# A helical minibinder against human Hikeshi

Human Hikeshi (HIKESHI) carries Hsp70 chaperones into the nucleus during heat stress. The site considered here combines strands, loops and a short helix, with both hydrophobic and acidic side chains.

Target sequence: MFGCLVAGRLVQTAAQQVAEDKFVFDLPDYESINHVVVFMLGTIPFPEGMGGSVYFSYPDSNGMPVWQLLGFVTNGKPSAIFKISGLKSGEGSQHPFGAMNIVRTPSVAQIGISVELLDSMAQQTPVGNAAVSSVDSFTQFTQKMLDNFYNFASSFAVSQAQMTPSPSEMFIPANVVLKWYENFQRRLAQNPLFW

Starting binder: TPYVRAMMLRWRAILYRKRGDLEKAIEKLEEALRLNPKDPYAYLNLGKIYRRKGELEKAKEAFERAIEINPDSPLAWYRLARLYEREGDTEEALKELEEAYELAPENEEIKKELERLEK

Computed backbone of the complex, before any changes:
Amino acid sequence: MFGCLVAGRLVQTAAQQVAEDKFVFDLPDYESINHVVVFMLGTIPFPEGMGGSVYFSYPDSNGMPVWQLLGFVTNGKPSAIFKISGLKSGEGSQHPFGAMNIVRTPSVAQIGISVELLDSMAQQTPVGNAAVSSVDSFTQFTQKMLDNFYNFASSFAVSQAQMTPSPSEMFIPANVVLKWYENFQRRLAQNPLFW
Amino acid sequence: TPYVRAMMLRWRAILYRKRGDLEKAIEKLEEALRLNPKDPYAYLNLGKIYRRKGELEKAKEAFERAIEINPDSPLAWYRLARLYEREGDTEEALKELEEAYELAPENEEIKKELERLEK
């Protein structure tokens, strides 16, 4: 399975499966999104010889979807960051989603993932500047994502007096999240590629 | 775990089908269906394989089973329509293709095939 993360938003882990080999995430309010992270949930690898082509779709002025190939995820590179801020007026790419039963909302963009043979993926050309390989851009995106994760997680913090005795519920002390955040932030500053 | 294993088996079957090893693909799909009997994508794959093998009655049954599980999928209706067209049953092909068109009216391939058959 796949995950989709946008800075300032909850992680999406429940892709809409639109075909045996095709998955979609909705991106509401897409005009405010500059970067998207697509990643594999670590327990379900691609079959040997296969990988995922990642597409971005947005509605044009007529409400028709325009699909653009962002890049790839594979077992060897199970996560990727894609810049989409410059793609909201770009030309469409050839894409495999035309025959899919996809729920479309005129104001919502989508991330599409197509599971394909690696040999077939090697013949595809992503749109220019979609993949983020710059250390500066990745570091900035990661910092914003970590800030958002910390703010989100700390909103669930409870005092010791508010904890329930239920053995089926687990709680995370807020200072553990803060310590994790500070440690990860320090590691990024020292080595932006340590991840 | 049985659901995850069924998904892994279906993905292996897709690989075998794309490589042309249709018998291994069927074996994996049947194993996946034993773990998840209501997987419409497994039946879609079986239908594609049986059509390639020329086993048209089995292909029809597989596509119909996929429709029974998920009647809102234009892919299953479209595949069934193409199967009826191959058999020369244009009237039934049009019926199934119209169902696919109602579900995905923006699909260029479905629209093109519907126009071709209605000429």

Nothing was measured at the bench: all structures and changes in binding are computational predictions. In each round, a script made substitutions in the parent sequence, the best design up to that point.

## Round 1

The starting binder had no reliably modelled position on Hikeshi, so the residues replaced by Lys18→Ala in helix 1, Tyr41→His in helix 3 and Ser73→Asn in a loop had no assignable contacts. Computed binding stayed equally poor. The variant also failed to settle on a site, and the starting sequence remained the parent.

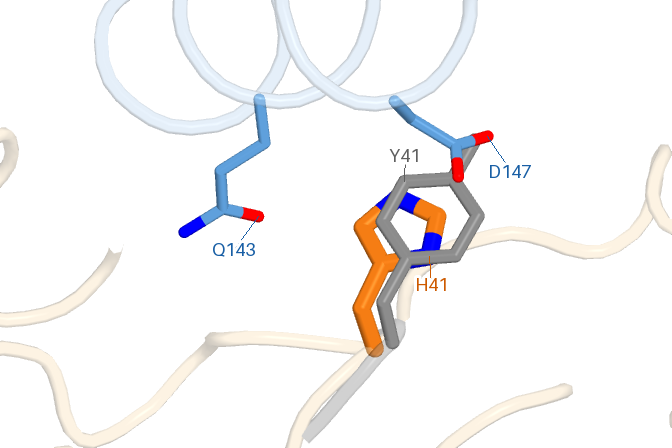
Binder Tyr41→His with target Gln143 and Asp147, the old binder superposed on the new pose (old side chain gray, new orange, target residues blue). In every panel, a dashed line is a polar contact in that particular model; the description keeps to bonds found in a majority of the models.

## Round 2

Arg10→Met in helix 1, Arg51→Lys in helix 3 and Arg86→Glu in helix 5 were made in the same unplaced binder. Computed binding went up sharply, and this became the parent sequence.

Binder Met10 only grazed target Glu20, while Lys51 and Glu86 made no lasting contact. Reducing the binder's positive charge may have helped one orientation prevail, but the contacts did not explain the gain, and no single substitution could be credited.

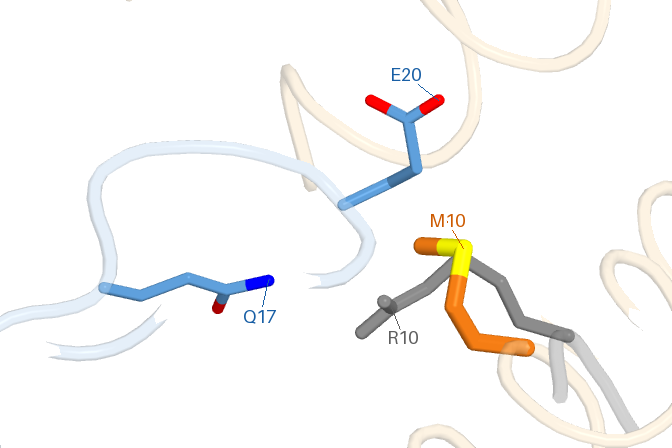
Binder Arg10→Met with target Gln17 and Glu20.

## Round 3

In binder helix 1, Ala6→Val changed a residue with no steady partner, and Met10→Leu changed the one grazing target Glu20. The pair was computed to be unfavorable and was dropped.

Neither new side chain engaged Hikeshi, although contacts appeared elsewhere with target Ala99 and Asn101. Valine's weaker helix propensity or leucine's branched shape might have shifted helix 1.

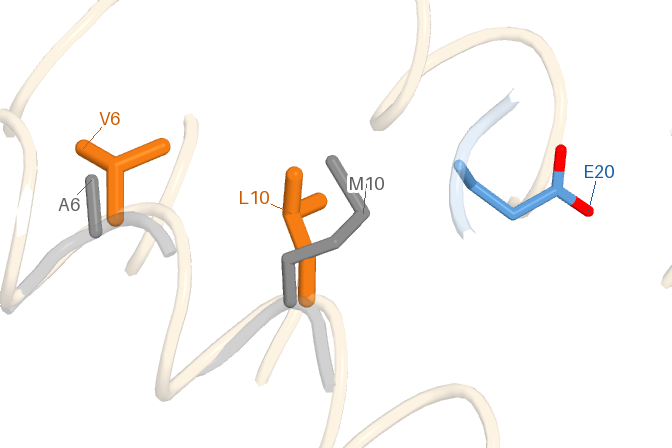
Binder Met10→Leu and Ala6→Val with target Glu20.

## Round 4

Asp21→Arg in a loop and Glu31→Lys in helix 2 reversed two binder charges outside the interface. Computed binding hardly moved, and the parent sequence was kept. Both new residues stayed out of contact, which probably explains the tolerance, despite some repacking elsewhere.

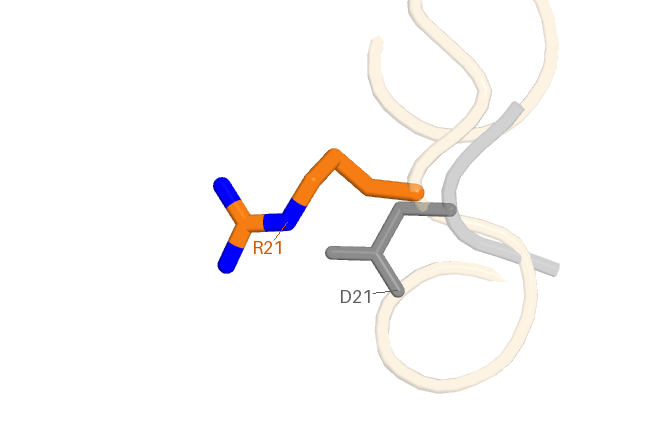
Binder Asp21→Arg, with no target residue near enough to draw.

## Round 5

Lys53→Leu in helix 3 and Glu55→Asp in the following loop replaced binder residues without stable target contacts. The pair was computed to be neutral and was not retained. Neither replacement engaged Hikeshi, and binder Met7 lost its packing against target Phe23 at no evident cost.

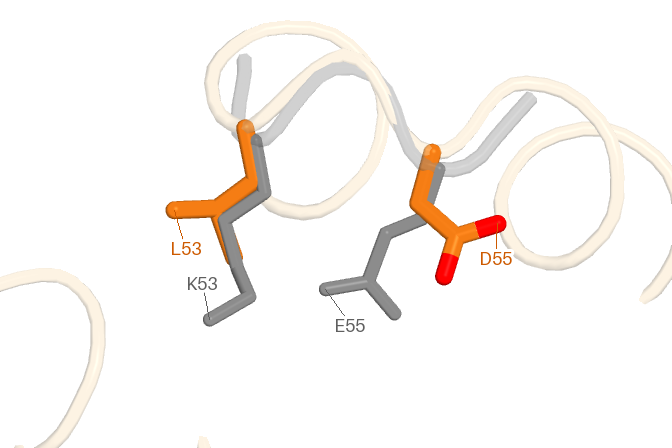
Binder Lys53→Leu and Glu55→Asp, with no target residue within drawing range.

## Round 6

Tyr3→Arg, early in binder helix 1, removed a ring that brushed target Met1. Computed binding went up slightly, and the substitution was carried forward. Arg3 had no steady partner, so any benefit was probably indirect; a flexible, charged side chain may suit this peripheral position better than a ring.

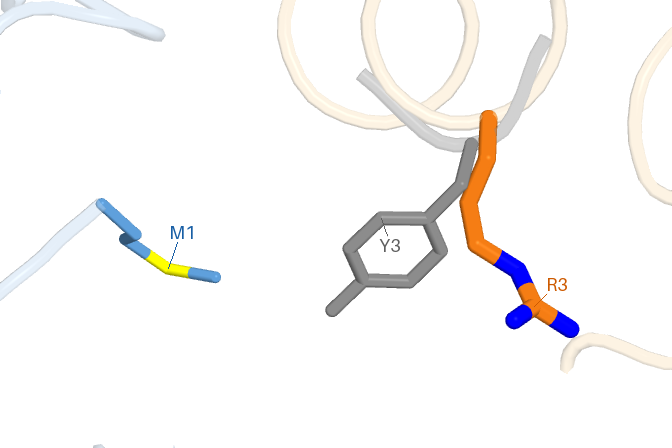
Binder Tyr3→Arg with target Met1.

## Round 7

Glu55→Lys reversed the charge of a binder loop residue that did not engage the target. Computed binding was essentially unchanged, leaving the parent sequence in place. Lysine found no partner either, suggesting that charge mattered little here.

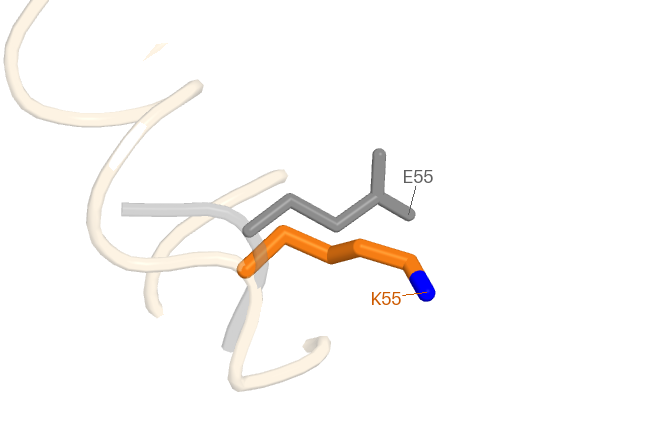
Binder Glu55→Lys, with no target residue close enough to show.

## Round 8

Met7→Leu and Leu15→Phe in helix 1 were combined with Glu55→Lys in the noncontacting loop. Binder Met7 had rested against target Phe23 and Ile44, and Leu15 against target Met50. Computed binding went down, and the set was discarded.

Leu7 now met target Met1 and Ile44, Phe15 reached target Leu117 as well as Met50, and Lys55 remained free. Binder Arg17 gained a salt bridge to target Asp21, but binder Trp11 and Tyr41 lost contact with target Val115 and Val18, respectively. Since Glu55→Lys alone had been neutral, the likelier cause lay in helix 1, where a branched or bulkier side chain may have disturbed the fit around Trp11.

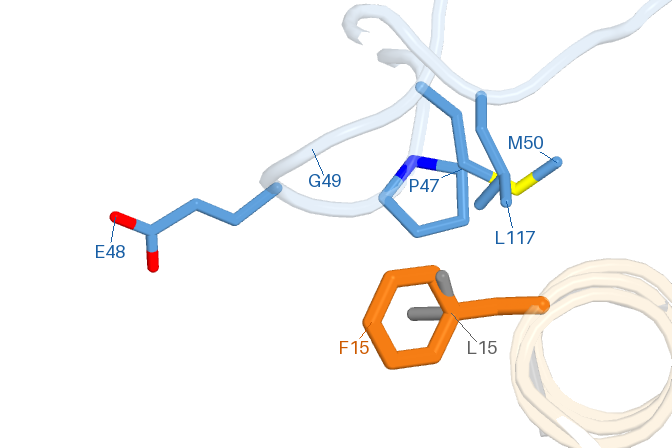
Binder Leu15→Phe with target Pro47, Glu48, Gly49, Met50 and Leu117.

## Round 9

Arg19→Tyr changed a binder helix 1 residue in glancing contact with target Glu48, Gly49 and Leu117. It was computed to be strongly unfavorable, and arginine was retained.

The variant could no longer be placed reliably on Hikeshi. A long, positive side chain may complement the acidic loop around target Glu48 where a rigid, neutral ring cannot, though such light contacts do not fully explain so large a loss.

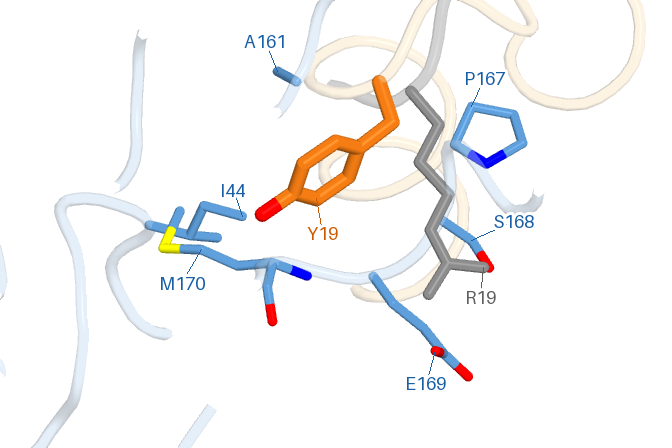
Binder Arg19→Tyr, the old binder superposed on the new pose, with target Ile44, Ala161 and Pro167 through Met170.

## Round 10

Lys38→Tyr and Glu55→Lys altered two binder loop positions lacking steady target partners. Computed binding went down, so neither was kept.

The new residues also stayed out of contact. Elsewhere, binder Val4 left target Ile44, while binder Leu75 and Glu109 picked up target Ile102 and Ala99, respectively. Round 7 points to Lys38→Tyr as the probable cause, perhaps through a change in loop conformation.

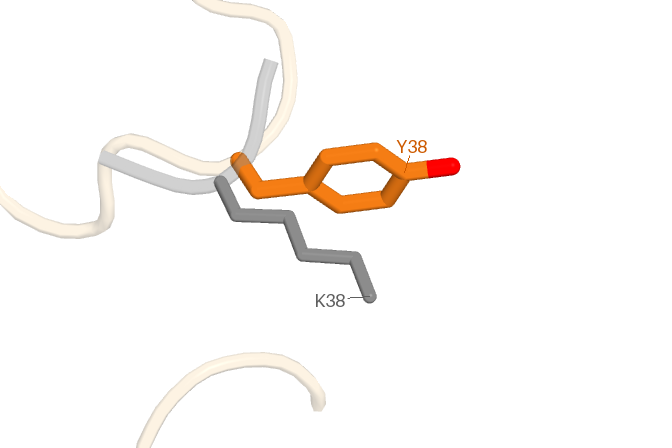
Binder Lys38→Tyr, with no target residue near enough to draw.

## Round 11

Lys53→Leu in helix 3, Glu87→Met in helix 5 and Glu96→Ala in helix 6 removed binder charges outside the interface. Together they were computed to be slightly favorable and entered the parent sequence.

None engaged Hikeshi directly, but binder Arg17 formed a salt bridge with target Asp21, binder Arg79 formed one with target Glu20, and binder Tyr78 settled against target Ala99. A more positive net charge may have suited this acidic loop, although the larger charge shift in round 4 had brought no gain. The individual contributions were unresolved.

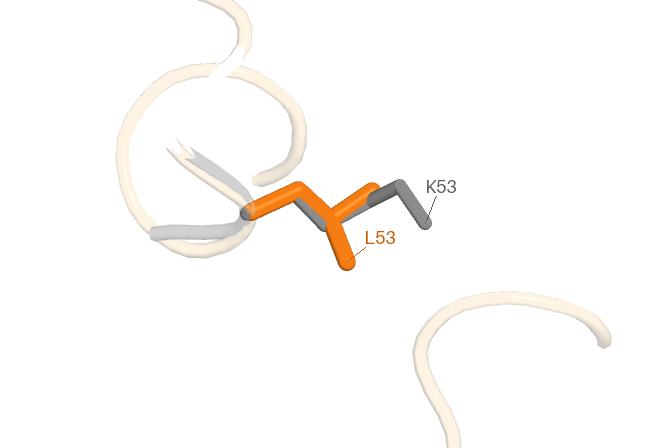
Binder Lys53→Leu, with no target residue within drawing range.

## Round 12

Glu55→Asp shortened the binder's noncontacting loop residue while preserving its charge. Computed binding held level, and glutamate stayed. Asp55 had no partner, and contacts shifted only around target Asn101 and Val103, consistent with a tolerant position.

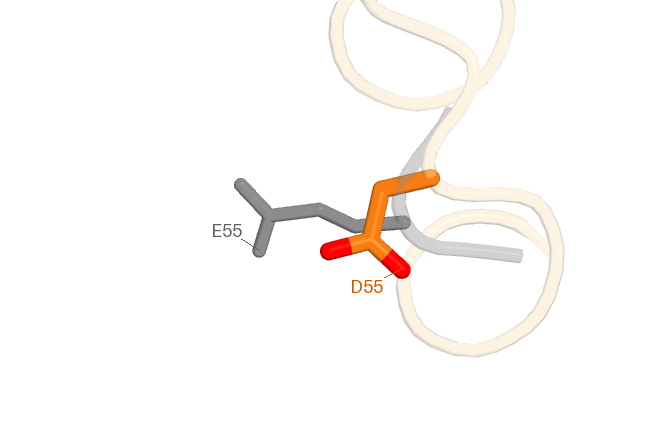
Binder Glu55→Asp, with no target residue close enough to show.

## Round 13

Leu44→Arg replaced a binder helix 3 residue that skimmed target Glu20, and Ala104→Asn replaced a loop residue with no stable contact. Computed binding went down steeply, and the parent sequence stood.

Arg44 did form a salt bridge with target Glu20, and Asn104 hydrogen-bonded to target Asn101. However, the bridge from binder Arg17 to target Asp21 disappeared, as did the packing of binder Tyr41 and Asn45 against target Val18 and Glu20, respectively. Arginine may have crowded an already well-served acidic loop, but Asn104 could also have been responsible.

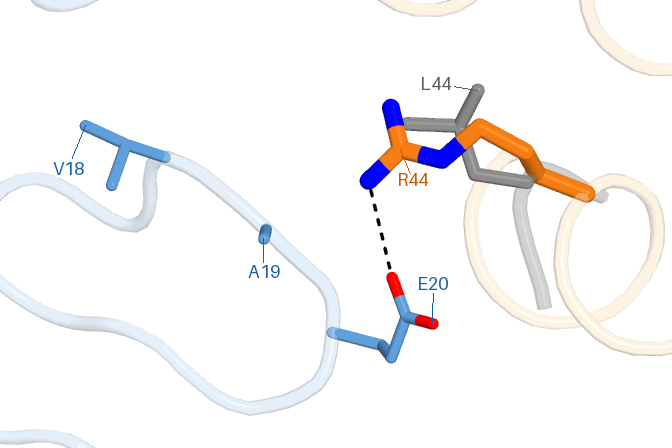
Binder Leu44→Arg with target Val18, Ala19 and Glu20.

## Round 14

Tyr41→His in helix 3 was paired with Tyr78→Glu in helix 5. Binder Tyr41 had lain along target Gln17 through Glu20, hydrogen-bonding to the Gln17 backbone, while Tyr78 had touched target Ala99. The pair made little difference to computed binding and was not adopted.

His41 preserved tyrosine's contacts, suggesting that either polar ring could serve. Glu78 lay against target Met100, amid nearby gains and losses that may have cancelled.

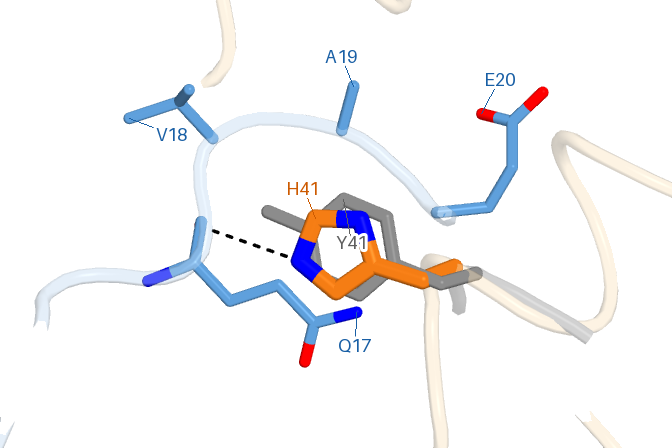
Binder Tyr41→His with target Gln17, Val18, Ala19 and Glu20.

## The resulting design

The best design came from round 11: TPRVRAMMLMWRAILYRKRGDLEKAIEKLEEALRLNPKDPYAYLNLGKIYKRLGELEKAKEAFERAIEINPDSPLAWYRLARLYEEMGDTEEALKALEEAYELAPENEEIKKELERLEK

It carried Tyr3→Arg, Arg10→Met, Arg51→Lys, Lys53→Leu, Arg86→Glu, Glu87→Met and Glu96→Ala. Its computed binding was far above that of the start, with moderate confidence in the interface. None of the substituted residues made steady target contact, so they presumably acted indirectly.

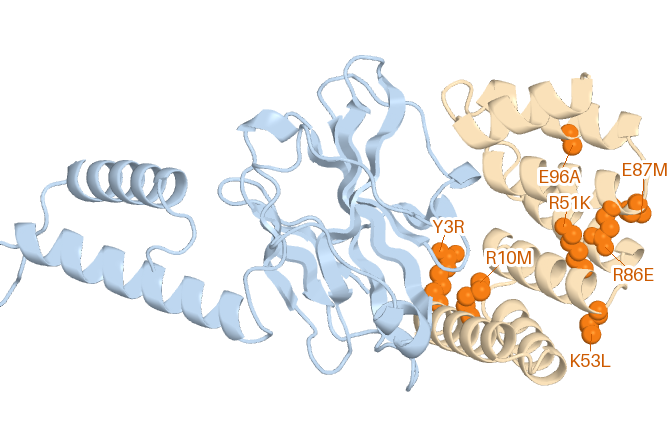
The final complex, with Hikeshi pale blue, the binder pale orange and side chains differing from the start as orange spheres.

## What the predictions favored

The predictions favored a hydrophobic face on binder helix 1, centered on a large aromatic residue. Trp11 nestled among target Met1, Phe2, Phe23, Ile44 through Pro47, and Val115. Flanking it, binder Val4 and Met7 covered target Ile44, and binder Leu15 met target Met50.

They also favored long, basic side chains around the target's acidic loop: binder Arg17, Lys48 and Arg79 paired with target Glu20, and binder Arg17 and Lys18 with target Asp21. A hydrogen-bonding ring at binder position 41 followed the adjoining strand. Binder Leu75, Tyr78, Asn107 and Glu109 supplied packing or hydrogen bonds to the short target helix from Gly98 to Met100.

The clearest change to avoid was tyrosine in place of binder Arg19. The predictions also disfavored Leu44→Arg with Ala104→Asn, Ala6→Val with Met10→Leu, and, alongside the otherwise neutral Glu55→Lys, either Lys38→Tyr or Met7→Leu with Leu15→Phe. Extra contacts alone did not ensure better computed binding, particularly when existing packing by helices 1 and 3 was lost.